# A nanobody against a Planctomycetota ABM domain

The target was an ABM domain-containing protein from Planctomycetota, possibly a single domain of the full protein.

Target sequence: MSVLSVFHIEVHPEQEKAFVADVLATFPIAQKQKGLKGAKAYVPVGEKYKYLLITEWESEKDIKNWMENPDHKKVIAKAGKYVKDHCIKRYSPK

Starting nanobody (VHH): QVQLVESGGGLVQAGGSLRLSCTASGYIKSILTMAWYRQAPGKERELVAAIEDDGSTDYADSVKGRFTISRDNTKNTVSLQMDSLKPEDTAVYYCNALAVLGRGILPEMFWGQGTQVTVSS

This is the structural model for those sequences.
Amino acid sequence: MSVLSVFHIEVHPEQEKAFVADVLATFPIAQKQKGLKGAKAYVPVGEKYKYLLITEWESEKDIKNWMENPDHKKVIAKAGKYVKDHCIKRYSPK
Amino acid sequence: QVQLVESGGGLVQAGGSLRLSCTASGYIKSILTMAWYRQAPGKERELVAAIEDDGSTDYADSVKGRFTISRDNTKNTVSLQMDSLKPEDTAVYYCNALAVLGRGILPEMFWGQGTQVTVSS
């Protein structure tokens, strides 16, 4: 059953360029991860320094494997430098 | 809006060759990665090969030495040369791209419609 991962993040203004660069480096790694069906990023209308990153996966197991990917973990470890606030939720169809 | 259009699929005898091609069109700022996936009946979709904008490649173990991925960045085209084809290579092959759209900052993933490859024994 496919699973949608929705990641809302607010970044410190002075860290935005570094955040964008890390996302650009991470998406190609995610693309090659087993089970990734789709990936897209959005920004809120009329707000700055906030991002919505959406990925769709074949299964929750595939998301768990992605979270354990060493290259992904390296990016997560940097997140404390960029992140002012964040929220992540997972959704299934129904 | 981005479209990926695949071509080159078909029926071939084992030991034969096919070349798949896929062109990305639309308002594209850059393409980070282009890739080929395949899905056989009753199986999950799997990565076959990927090529980055700098030419770096990745291949599934099952196709190494038989398949070659290449890309033409001036035409936004990726190709997959498939040699020494086996019946187990039978699948629908999908083009996949990770691209930043002309007004975008962050990338988005796109899929083609798929092209059937059938390898007869």

All structures and binding effects described here were computed, not measured. Numbering is sequential along each chain, with no antibody scheme applied.

The nanobody sat across a target helix and the neighbouring strand. Its CDR3 residues L98, I105, L106 and P107 covered a hydrophobic patch that included target V20, V23, L24 and F27, while its M109 paired backbone to backbone with target A39. Binder T33, Y37 and N96 hydrogen-bonded to target Q31. Salt bridges joined binder E52 and D58 to target K32, E44 to target K34, and E108 to target K40.

Each mutant was built on the working design, the best so far, and was set aside unless noted otherwise.

## N96L/E108L

Predicted affinity after N96L/E108L stood far below that of the working design. Leucine could supply neither N96's hydrogen bond to target Q31 nor E108's salt bridge to target K40. The mutant could not be placed reliably, and either loss may have mattered.

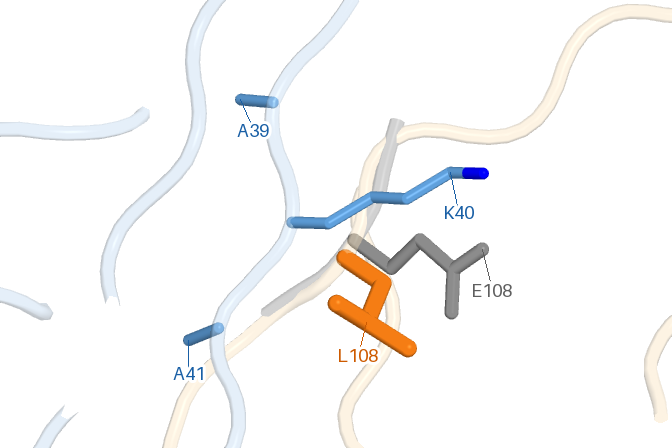
E108L beside target A39, K40 and A41, with the old side chain gray, the new one orange and target residues blue. The close-ups each come from a single predicted structure, whose polar contacts are dashed; a bond that most other predictions lack is treated as absent in the text.

## L32Y/E108S

Following L32Y/E108S, modelled binding was reduced. In CDR1, the tyrosine kept leucine's contact with target L24 but lost P28. S108 still touched target K40 and hydrogen-bonded to the target's A41 backbone, but the salt bridge was gone. Binder D58 also stopped packing against target K32. The new hydrogen bond apparently did not repay these losses.

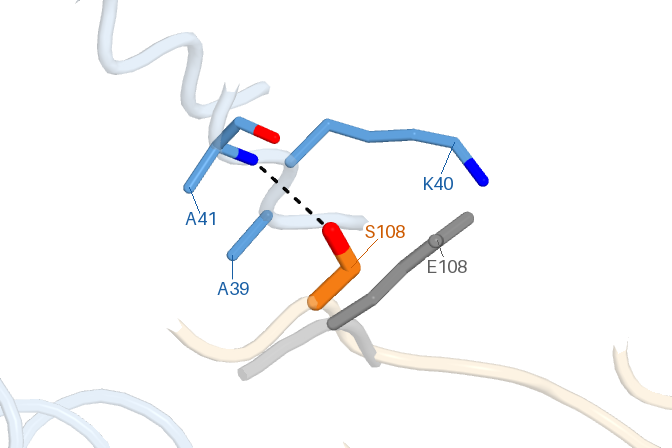
E108S beside target A39, K40 and A41.

## L98Y/L106I

The L98Y/L106I form was predicted to perform far worse than the working design, and no dependable pose emerged. L98 had rested on target F27 and P28, and L106 on target V20, V23, A41 and Y51. A larger ring or a shifted branch may have fitted these surfaces poorly.

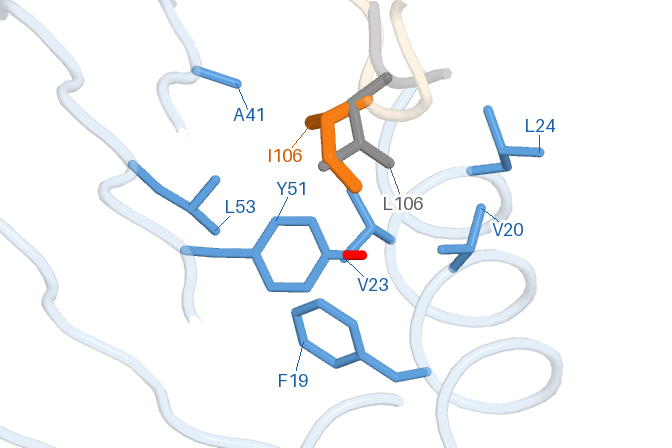
L106I among target V20, V23, A41 and Y51.

## T33H/L106M

Relative to the working design, T33H/L106M made the computed interaction far weaker. The binding geometry became uncertain. Histidine replaced a small CDR1 threonine that had packed against and hydrogen-bonded to target Q31, so crowding was plausible, although the methionine in the hydrophobic patch could have contributed.

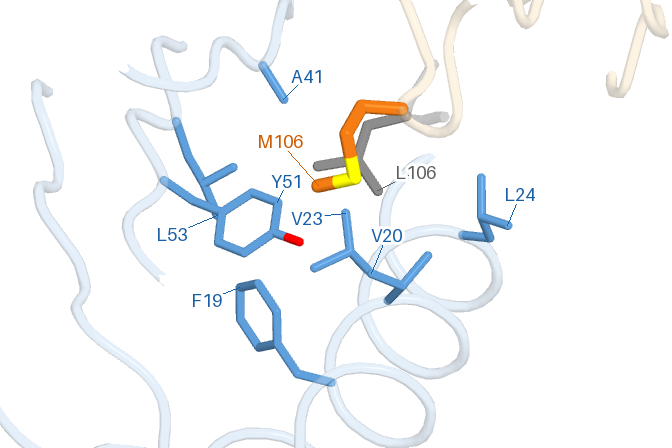
L106M with target V20, V23, A41 and Y51.

## L32Y/E52S

When introduced, L32Y/E52S impaired predicted binding and left the pose unresolved. Serine removed one of the two CDR2 charges facing target K32. The tyrosine, which had earlier lost contact with target P28, again confounded the result.

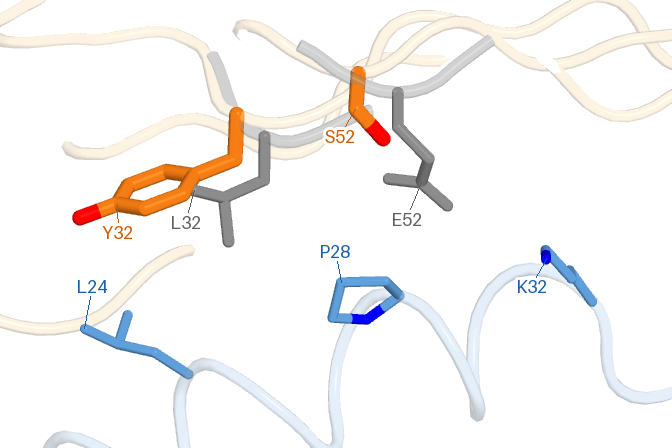
L32Y/E52S near target L24, P28 and K32.

## A50E/L98K

With A50E/L98K, the modelled interaction was severely undermined, and no trustworthy complex was obtained. Glutamate might have attracted target K32, but it needed more room than the alanine that had packed there. Lysine brought a charge to L98's nonpolar site on target F27 and P28, where shedding water would probably be costly.

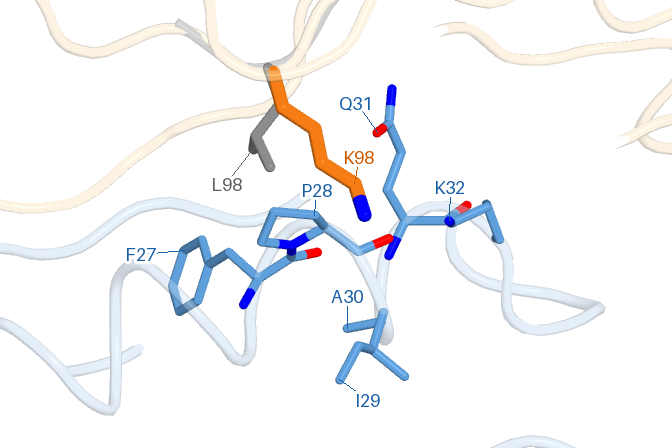
L98K laid onto the working design's pose, near target F27, P28 and Q31.

## T33K/L106M

Computed affinity after T33K/L106M fell far below that of the working design, with no reliable placement. Like histidine, lysine may have been too large for threonine's spot against target Q31, but L106M was again present.

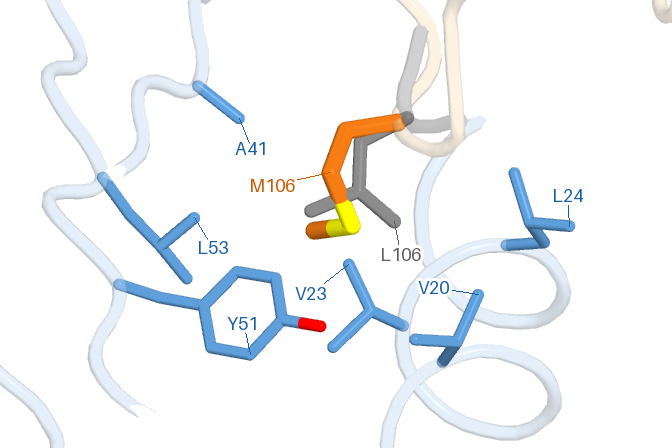
L106M beside target V20, V23, L24 and Y51.

## T33S/L98K

Following T33S/L98K, predicted binding was greatly reduced and the pose was unclear. Serine kept a hydroxyl that could in principle reach target Q31, losing only a methyl group. The charge beside target F27 and P28 was therefore the likelier, though unproven, cause.

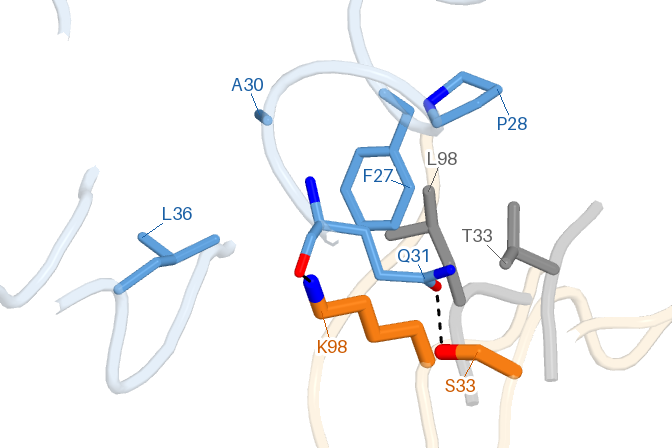
T33S/L98K near target F27, P28 and Q31.

## L32V/L106M

The L32V/L106M form performed worse than the working design in the prediction. The shorter valine lost target L24 and only grazed P28, whereas M106 kept all of leucine's partners. Since methionine could be accommodated here, the larger drops with T33H and T33K probably owed much to position 33.

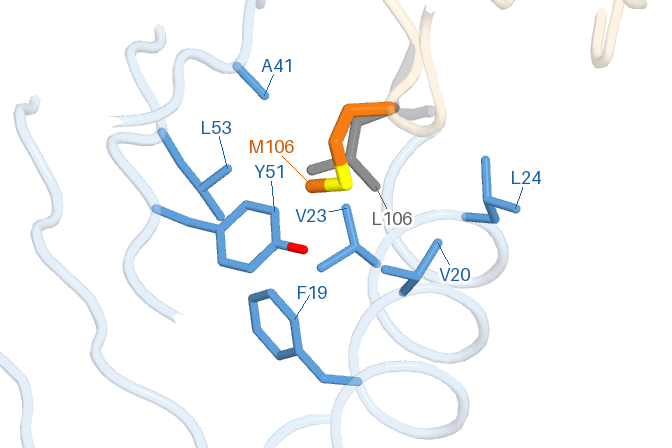
L106M among target V20, V23, A41 and Y51.

## E52D/I105V

Relative to the working design, E52D/I105V made the predicted interaction stronger. Each side chain lost a carbon but kept its role: D52 formed the salt bridge to target K32, and V105 lay against target V20. Binder T33 lost its hydrogen bond to target Q31, and D58 its packing on target K32, so the contacts did not explain the gain. This mutant became the working design.

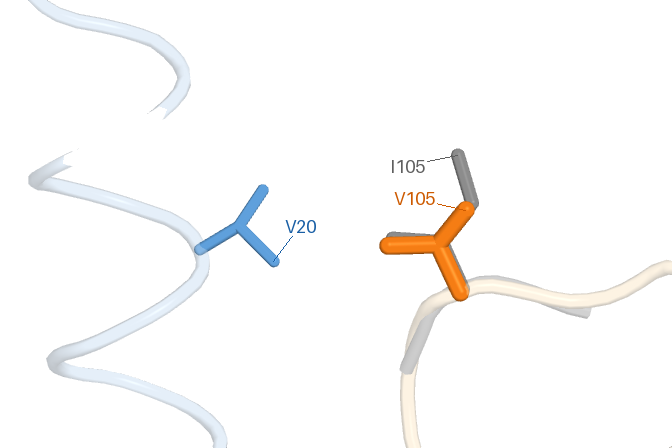
I105V beside target V20.

## D52S/L98K

When introduced, D52S/L98K badly impaired modelled binding, leaving no credible pose. It removed a salt bridge partner of target K32 and again put a charge by target F27 and P28. Both changes plausibly hurt.

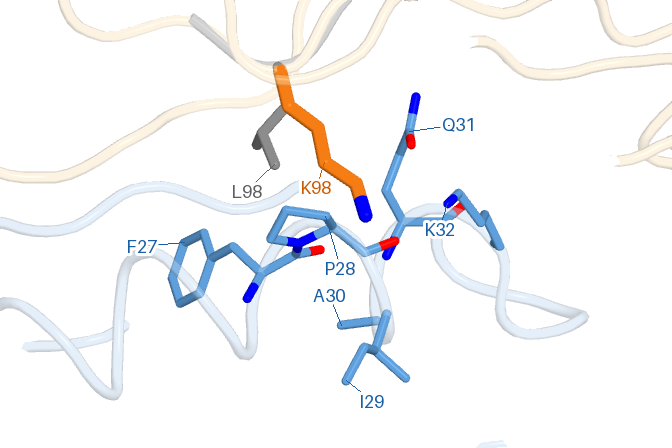
L98K laid onto the working design's pose, beside target F27, P28 and K32.

## L32F/L106R

With L32F/L106R, the computed interaction was heavily undermined, and the binder's position could not be established. Arginine brought a long, charged side chain to where leucine had met target V20, A41 and Y51, a likely mismatch. The cost of phenylalanine by target L24 and P28 could not be separated from it.

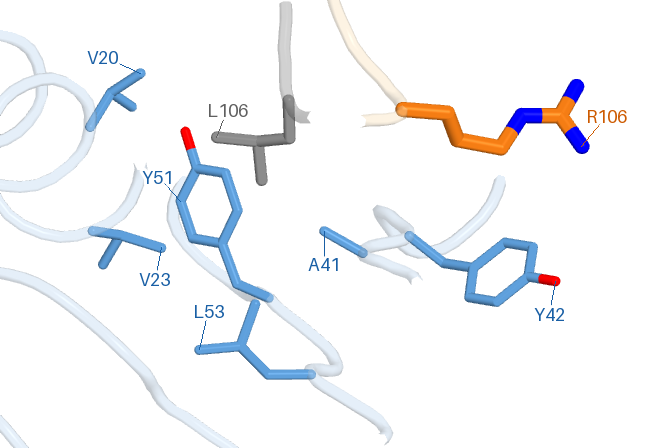
L106R among target V20, V23, A41 and Y51.

## D58L/N96S

Predicted affinity after D58L/N96S stood far below that of the working design. S96 retained a hydrogen bond to target Q31, while L58 touched target K32 without aspartate's salt bridge. The lost charge pair was the clearest suspect, though serine may also have made a poorer bond.

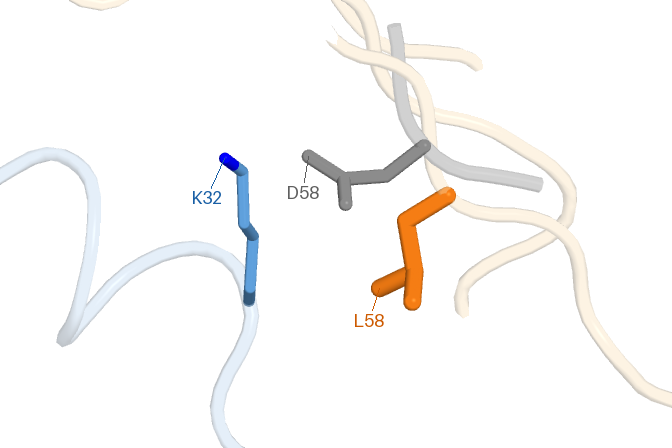
D58L beside target K32.

## N96I/L106P

Following N96I/L106P, computed binding dropped sharply and no convincing pose remained. Isoleucine had no polar side chain to offer target Q31. Proline removed leucine's reach toward target V20, A41 and Y51, and may have distorted CDR3.

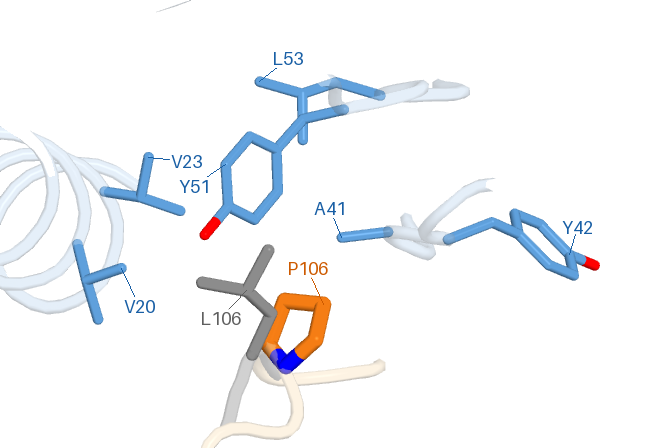
L106P laid onto the working design's pose, near target V20, A41 and Y51.

## S30K/P107L

The S30K/P107L form was predicted to perform far better than the working design. Binder position 30 made no lasting target contact before or after. P107 had touched target V23, L24 and F27; L107 packed against L24, F27 and A41 and formed a backbone hydrogen bond with A41.

Nearby, binder G104 paired with the backbone of target V43 and V105 reached target K40, although L106 lost target Y51. T33 regained its bond to target Q31. Unlike proline, leucine has a backbone NH and greater freedom, which probably let CDR3 lie along the target strand, though neither change was tried alone. This mutant became the working design.

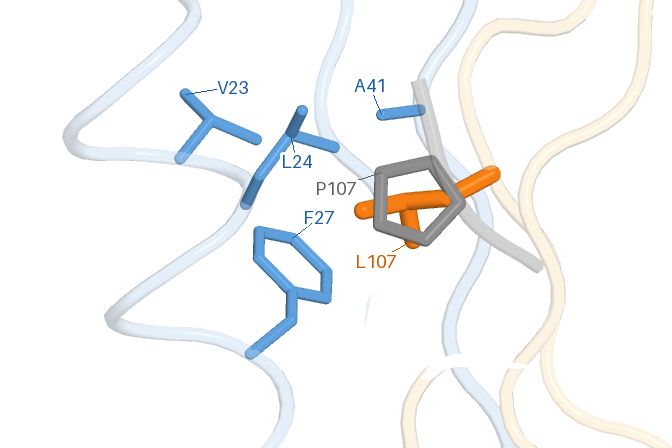
P107L among target V23, L24, F27 and A41.

## L107A/E108G

Relative to the working design, L107A/E108G made the modelled interaction far weaker. A107 kept the backbone bond but packed only against target F27, and G108 lost the salt bridge to target K40. Binder L98 gained contact with target Q31, but L32, T33 and V105 each lost an interaction. Backbone pairing apparently needed side-chain support.

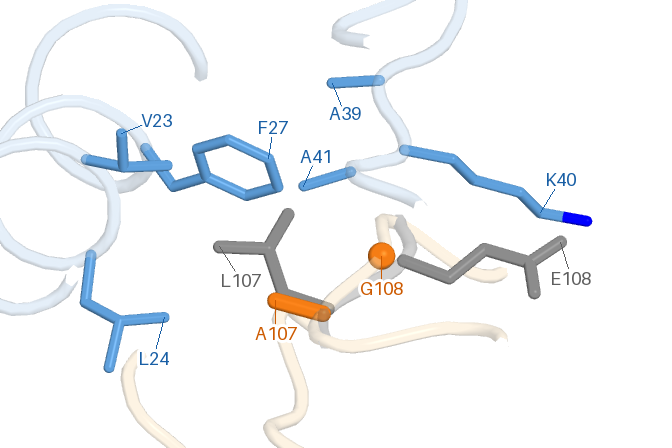
L107A/E108G near target L24, F27, K40 and A41.

## L32W/G104V

When introduced, L32W/G104V impaired predicted binding. Tryptophan added target A25 to L24 and P28, and V104 kept the backbone bond to target V43. However, binder L106 traded target V20 for Y51, V105 lost target K40, and T33 lost its bond to target Q31. The added bulk may have shifted the loops.

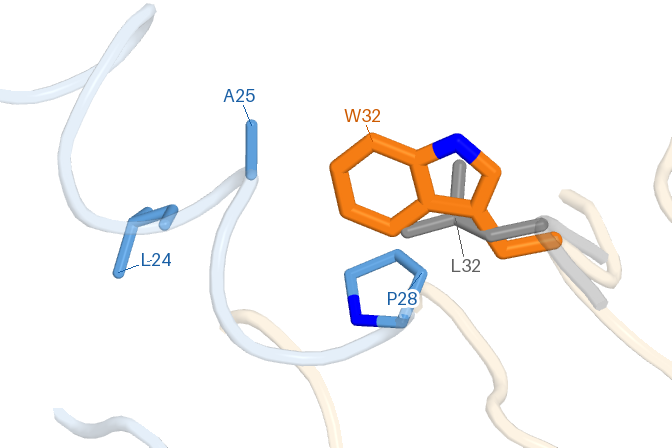
W32 from the L32W change beside target L24, A25 and P28.

## The resulting design

The best design carried S30K/E52D/I105V/P107L. It was predicted to bind far better than the start, with a confidently modelled interface.

Final sequence: QVQLVESGGGLVQAGGSLRLSCTASGYIKKILTMAWYRQAPGKERELVAAIDDDGSTDYADSVKGRFTISRDNTKNTVSLQMDSLKPEDTAVYYCNALAVLGRGVLLEMFWGQGTQVTVSS

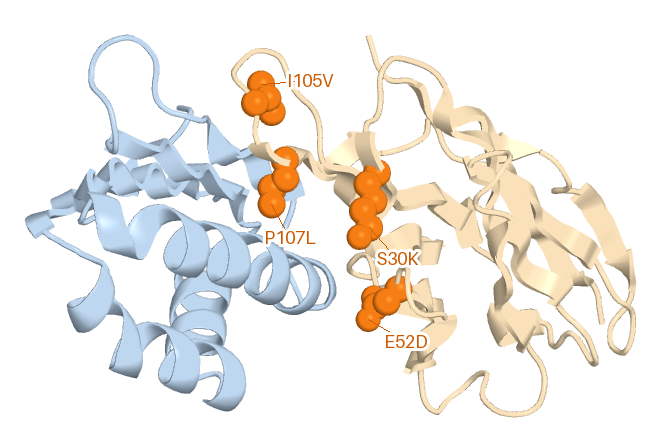
The final complex, with the target pale blue, the binder pale orange and the changed side chains as orange spheres.

## What this target wants

The predictions favored leucines at binder positions 32, 98, 106 and 107, covering the target's hydrophobic surface from V20 to P28 and across to A41. They also favored a CDR3 backbone free to pair with target A39, A41 and V43.

Around that core, the preferred design had small polar residues at binder positions 33 and 96 for target Q31, aspartates at 52 and 58 for target K32, and glutamate at 108 for target K40.

Changes came in pairs, so individual effects remain inferences. The predictions argued against charges at 98 or 106, bulk at 33, aromatic rings or valine at 32, proline at 106 or 107, and removing the acids that faced the target's lysines.